Notes on an antibody Fv designed against a bacterial transglycosylase SLT domain-containing protein

An aspartate on a target helix, hydrogen-bonded to both backbone and side-chain atoms of the antibody's CDR-H3, was the most distinctive residue of this site. The target was a bacterial transglycosylase SLT domain-containing protein, possibly just one domain of it.

Target sequence: MLGALLVIDAPPVHFERGQGVVTTDEEVAATRIAVGAALRAHLRDRRSALSEEETERVIEAVLRSSRRYELDPYLVTAVLIVESDARPWAESGKGAIGLMQVMPHMAEKLPISGNLATIESNVEAGCFILADNIRRLGEARGISSYFWGRRIRGVAYLQKVQRARERVRAARAG

Starting Fv: VH: QVQLVQSGAEVKKPGASVKVSCKAFGYTFTRYRLHWVRQAPGQGLEWVGWIVPLLGKTRYAQKFQGRVTMTRDTSISTAYMELSRLRSDDTAVYYCARAESLVILWFVSWGQGTMVTVSS VL: DIQMTQSPSSVSASVGDRVTIACQASQYVSDYLNWYQQRPGKAPQLLIYKASSLQSGVPSRFSGSGSGTDFTLTINSLQPEDFATYYCQQDYGAPDTFGGGTKLEIK

Predicted starting complex, target first:
Amino acid sequence: MLGALLVIDAPPVHFERGQGVVTTDEEVAATRIAVGAALRAHLRDRRSALSEEETERVIEAVLRSSRRYELDPYLVTAVLIVESDARPWAESGKGAIGLMQVMPHMAEKLPISGNLATIESNVEAGCFILADNIRRLGEARGISSYFWGRRIRGVAYLQKVQRARERVRAARAG
Amino acid sequence: QVQLVQSGAEVKKPGASVKVSCKAFGYTFTRYRLHWVRQAPGQGLEWVGWIVPLLGKTRYAQKFQGRVTMTRDTSISTAYMELSRLRSDDTAVYYCARAESLVILWFVSWGQGTMVTVSS
Amino acid sequence: DIQMTQSPSSVSASVGDRVTIACQASQYVSDYLNWYQQRPGKAPQLLIYKASSLQSGVPSRFSGSGSGTDFTLTINSLQPEDFATYYCQQDYGAPDTFGGGTKLEIK
């Protein structure tokens, strides 16, 4: 088990339960295209100041961290869009920072190196938290807990994420 | 049934090293963070550090930085804590404790403790 | 580091008494406050998590309250098995830190 999960520097060929489908170079490329298309469409609609170089870094961070933590990359993209409008500089009124809106007090408690304000570290921290939530609570409650924390109080966040996820998924087809 | 079973008591001289093991039963070893906490005789609890078995990543309390190494062997669901350059004030019971998850950090299960005595 | 101050450091009480133990954090910790019970010669055991939630198998005579910096553990109608040392722990900031403990002794 851990060998498959810990082979993060090599392309995984199989996920036992997550994807159910052989992960080929073609499948990886298709996913990158869909994530990139969805992200770029969102950034254009929002008239984002994010540079093309930064956009590529966001795409790569999503692909790398979703693979590392066995998350659906379309889900990670959806959460990133919902949490920050894909803005690395985002900061909430409660002090959550970055693309995945990670609380600063979590930065010191996570096994994630680097500055949480960076694209790469923020996405990885968010994915680590999201993956742990999902494993513990199941997907629906795990997604909800990302917003609500230790006490889930509604379904609006989950619905928003799932709608964004479907839009990302649709970008693959079109 | 979750259980953490630690290695037996150790008597060491100052300057030596000790390696304590913690074998996990009844759960998926890589899905939970593991902490090490020590307690000197008659004293309170002191956090030593954690390991994320999934990643092999660690964090140590500043007091122990440079003297402690935490490792794991996922094939036998076992974590290890090694403390070097032992001093008499390292005499304590050393516990491994499993957190609720990789992120939720209250300690649901504790090992039985390993007494490490450092004396001349 | 977030310092956790417990009071009293010890308390002497009789079976049937109500006992309250306080824990104060040096900084805001929301409800990220947990309580552990340690009987003599035994490993600690989780008693209360998230300030007020009882761990499975913990008797209802135990309760926790508080948020922010001030927290309380209350034991109603003490039983002989409740004479132990109690520790609070915050898991909001890094590193996790414990209070100094409160030893509950039989009078």

All structures and outcomes here were computed predictions, judged at the binding interface, and none was measured. Numbering is sequential along each chain, and binder residues are marked VH or VL. Each step changed the working design, meaning the best one so far.

Step 1 combined VH R31P and VH R33Y in CDR-H1. VH R31 had rested against target R135, and VH R33 had hydrogen-bonded to the backbone of target K109. The double change was predicted to hurt binding badly and was dropped. The variant could not be placed reliably on the target. Proline may have distorted the loop, or tyrosine may have failed to replace the hydrogen bond, but the two effects could not be separated.

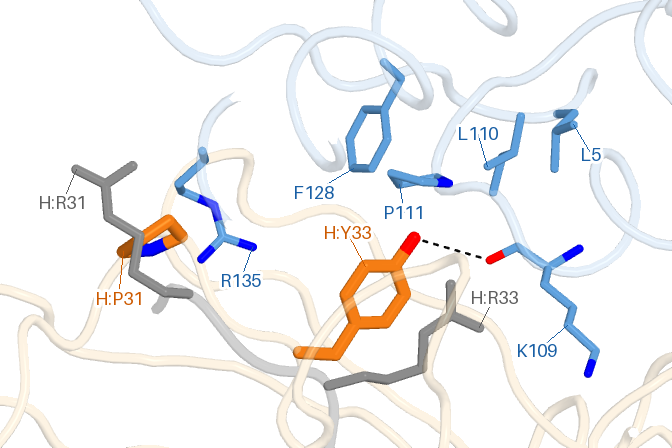
VH R31P and VH R33Y, with old side chains in gray, new ones in orange, and target residues including K109, P111 and R135 in blue. Throughout, dashed lines are the polar contacts of just the one model drawn; the discussion ignores those that don't recur across predictions.

Step 2 was VH T30V, at a CDR-H1 position with no consistent target contact. The modeling suggested looser binding than in the working design, so threonine stayed. No dependable bound structure emerged, and the contacts did not explain the loss. Valine has a methyl where threonine has a hydroxyl, which perhaps had helped shape the loop.

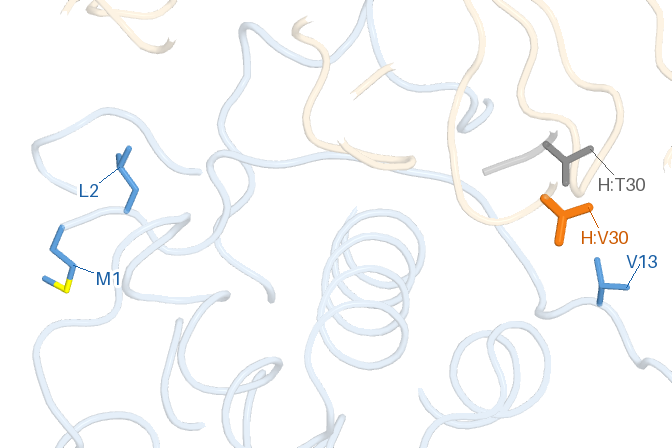
VH T30V with target M1, L2 and V13.

Step 3 made VH S101H in CDR-H3, where serine hydrogen-bonded to the helical aspartate, target D132. Predicted binding was far worse than that of the working design, and the change was discarded. The variant's placement was uncertain. An imidazole ring may simply have been too large where a small hydroxyl approached the helix.

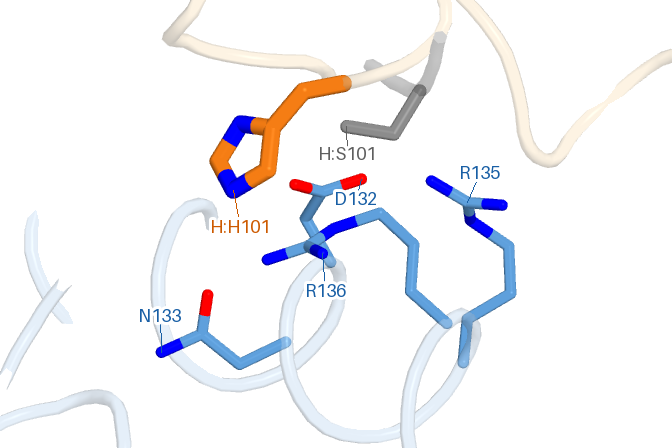
VH S101H with target D132, N133, R135 and R136.

Step 4 was VH W106Q, replacing a CDR-H3 tryptophan that lay against target R150. The variant came out near parity in predicted affinity and was not adopted. Glutamine hydrogen-bonded to R150, while VH E100, S101 and V103 gained contacts with target R150, R136 and L110, respectively. VL Y32 and VL K50, however, lost their hold on R150. The gains and losses plausibly canceled.

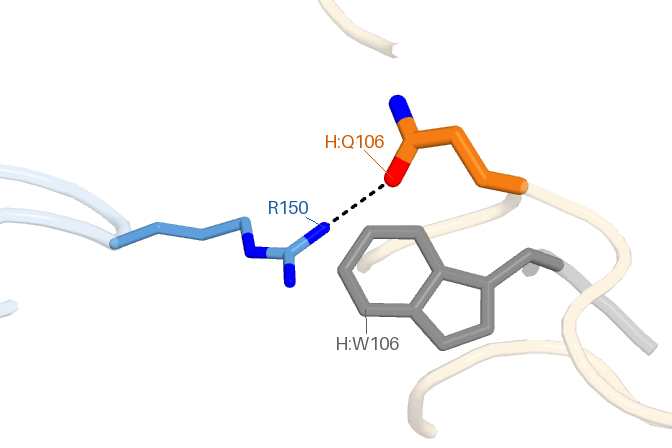
VH W106Q with target R150.

Step 5 made VH L55Q in CDR-H2, where leucine nestled against target P111 and F128. All told, the variant was expected to bind far more weakly, and leucine was retained. There was no trustworthy complex to inspect. Proline and phenylalanine offer a nonpolar surface, which probably suited a hydrocarbon side chain better than an amide needing hydrogen-bond partners.

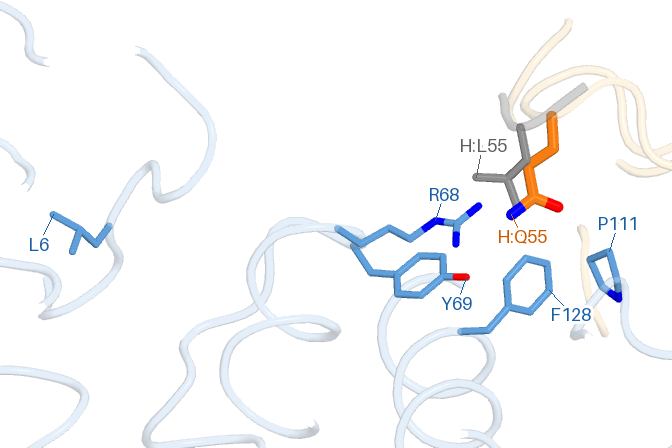
VH L55Q with target residues including R68, Y69, P111 and F128.

Step 6 was VH K57F, at another CDR-H2 residue touching target P111. The prediction was a probable impairment, and a large one, so lysine stayed. The variant had no well-defined position on the target. Lysine can lend its flexible carbon chain to a contact while keeping its charge in water, an arrangement that a rigid ring perhaps could not copy.

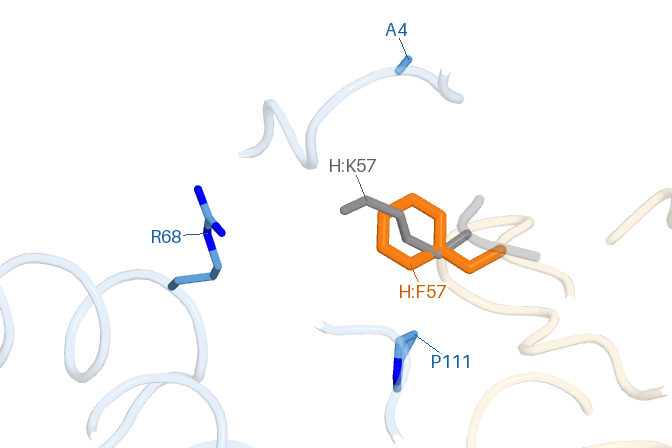
VH K57F with target A4, R68 and P111.

Step 7 made VH R31D, replacing the arginine that lay alongside target R135. The change was predicted to help binding and entered the working design. Aspartate kept that contact and added a salt bridge to R135. Replacing like charges with opposite ones was the likely benefit. It apparently outweighed losses at target R150, namely the hydrogen bond from VL K50 to its backbone and the salt bridge from VL D91.

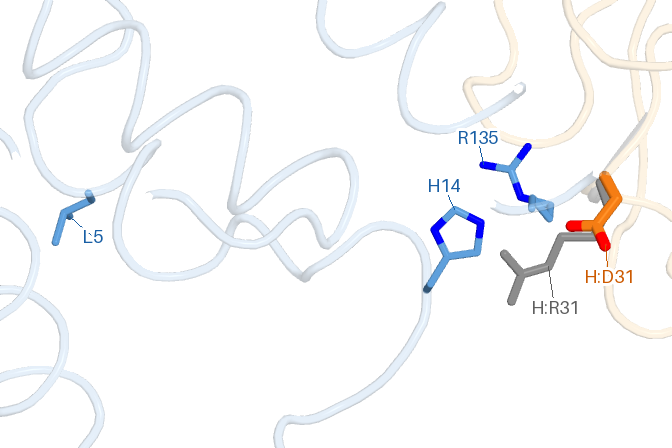
VH R31D with target L5, H14 and R135.

Step 8 was VH E100R, at a CDR-H3 glutamate without a lasting target contact. The modeling suggested much looser binding, and the change was rejected. No reliable arrangement was found, so contacts offered no explanation. Reversing the charge may have been unfavorable near target R136 and R150, or may have disturbed the loop itself.

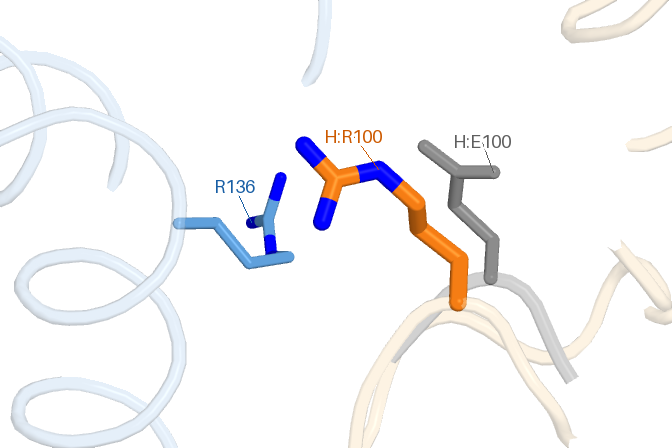
VH E100R with target R136.

Step 9 paired VH I104L in CDR-H3 with VL Y32D in CDR-L1. In the working design, the isoleucine only grazed target D132 and R136, and the tyrosine leaned on target H105. Predicted binding was better, and both changes were carried forward. VH L104 settled against R136, VL D32 formed a salt bridge with target K109, and VH S101 also came into contact with R136. Better packing and charge pairing were both plausible causes, but neither change was tested alone.

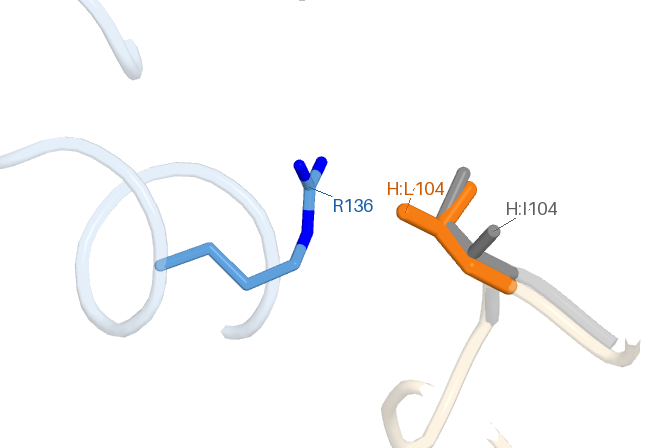
VH I104L with target R136.

Step 10 made VL P95Y in CDR-L3, where proline had no regular contact with the target. The variant gave a predicted affinity gain and became the working design. Tyrosine made no regular contact either, so the interface did not explain the gain. An indirect effect on loop shape or on the pairing of VH with VL was possible.

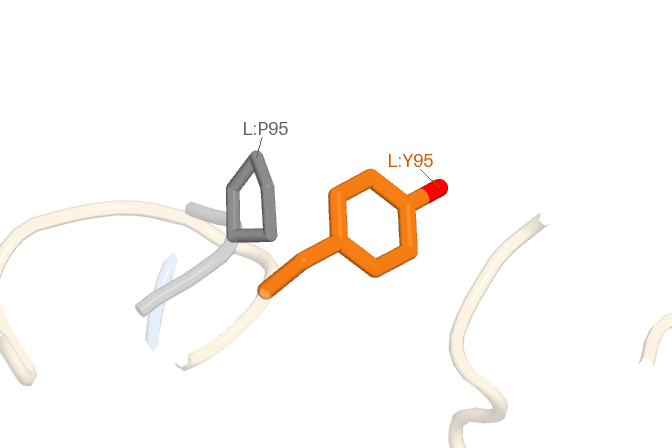
VL P95Y, with no target residue close enough to be drawn.

Step 11 combined VH L104T with the reversion VL D32Y. The leucine had lain against target R136, and the aspartate had formed a salt bridge with target K109. All told, the variant was predicted to bind far more weakly and was set aside. Its bound geometry remained unresolved. Tyrosine could not supply the negative charge, and threonine is shorter and more polar than leucine, so either change or both could have been responsible.

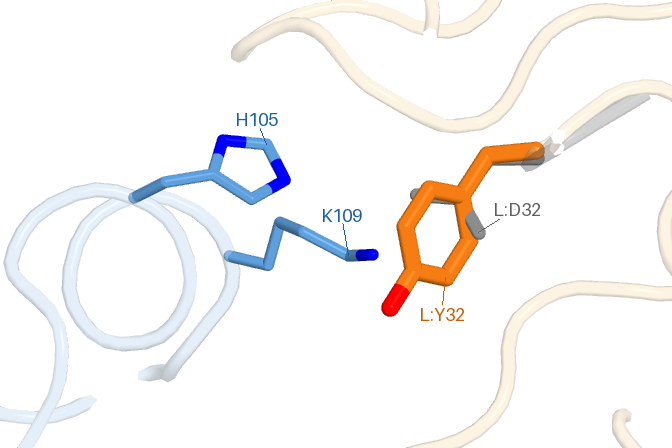
VL D32Y with target H105 and K109, the variant laid onto the earlier design's pose.

Step 12 was VH L104F alone, again replacing the leucine against target R136. The computed result was a probable impairment, and leucine was kept. Phenylalanine still touched R136, so no lost contact accounted for the decline. Its broad, flat ring may have fitted that surface less well than leucine did.

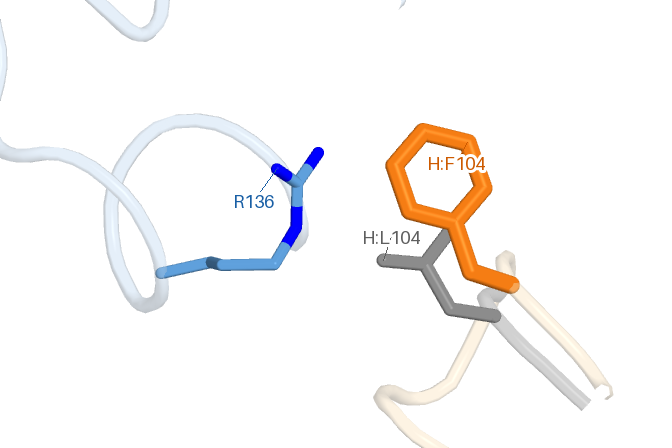
VH L104F with target R136.

Step 13 joined VH G56M in CDR-H2 with VH L102K in CDR-H3. The glycine had no persistent target contact, while the leucine sat against target F128 and hydrogen-bonded to target D132 through its own backbone. The pair was predicted to hurt binding severely and was dropped. The Fv shifted on the target, and neither new residue held a contact. VH L54 also left target Y69, and the VH V103 backbone lost its hydrogen bond to D132. A charge at the nonpolar F128 patch was a likely problem, although losing glycine's backbone freedom could also have mattered.

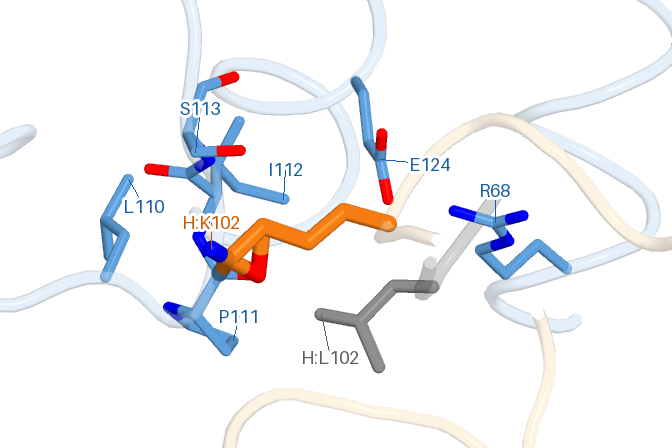
VH L102K with target residues including L110, P111 and E124, the old binder laid onto the new pose.

Step 14 made VH S101T, where serine now both hydrogen-bonded to target D132 and touched target R136. The modeled complex suggested looser binding, so serine stayed. Threonine preserved the hydrogen bond but not the R136 contact. Together with the histidine result, this implied a tight position where even an added methyl carried a cost.

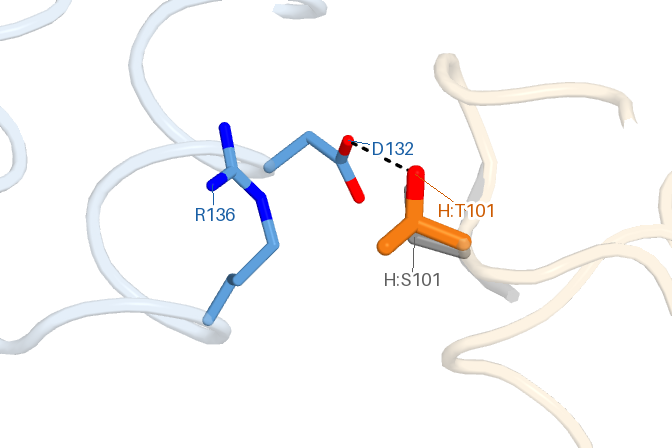
VH S101T with target D132 and R136.

The best design overall was the one from step 10, carrying VH R31D, VH I104L, VL Y32D and VL P95Y. It was predicted to bind far better than the starting Fv, with moderate confidence in the modeled interface.

Final Fv: VH: QVQLVQSGAEVKKPGASVKVSCKAFGYTFTDYRLHWVRQAPGQGLEWVGWIVPLLGKTRYAQKFQGRVTMTRDTSISTAYMELSRLRSDDTAVYYCARAESLVLLWFVSWGQGTMVTVSS VL: DIQMTQSPSSVSASVGDRVTIACQASQYVSDDLNWYQQRPGKAPQLLIYKASSLQSGVPSRFSGSGSGTDFTLTINSLQPEDFATYYCQQDYGAYDTFGGGTKLEIK

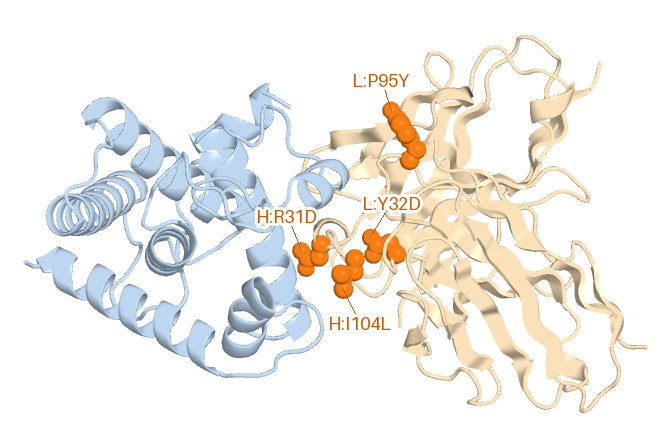
The whole final complex, with the target in pale blue, the binder in pale orange and side chains that differ from the start as orange spheres.

The predictions favored a binder that combined close nonpolar packing with acidic partners for the target's basic residues. Target D132 took hydrogen bonds from a small serine at VH 101 and from the backbone of VH L102 and V103, whose side chains covered the patch around target F128. Target P111 was surrounded by VH W50, V52, L55 and K57, with leucine preferred to glutamine at VH 55 and lysine to phenylalanine at VH 57. Against target R136, leucine was the favored residue at VH 104. Aspartates at VH 31, VL 32 and VL 31 paired with target R135, K109 and R150, respectively, although only the first was tested on its own. Tyrosine at VL 95 was also favored, for no visible reason.

The predictions argued against added bulk at VH 101, phenylalanine at VH 104, valine at VH 30 and arginine at VH 100. From paired changes, and so less certainly, they also argued against lysine at VH 102 and against replacing VH R33, which held the backbone of target K109.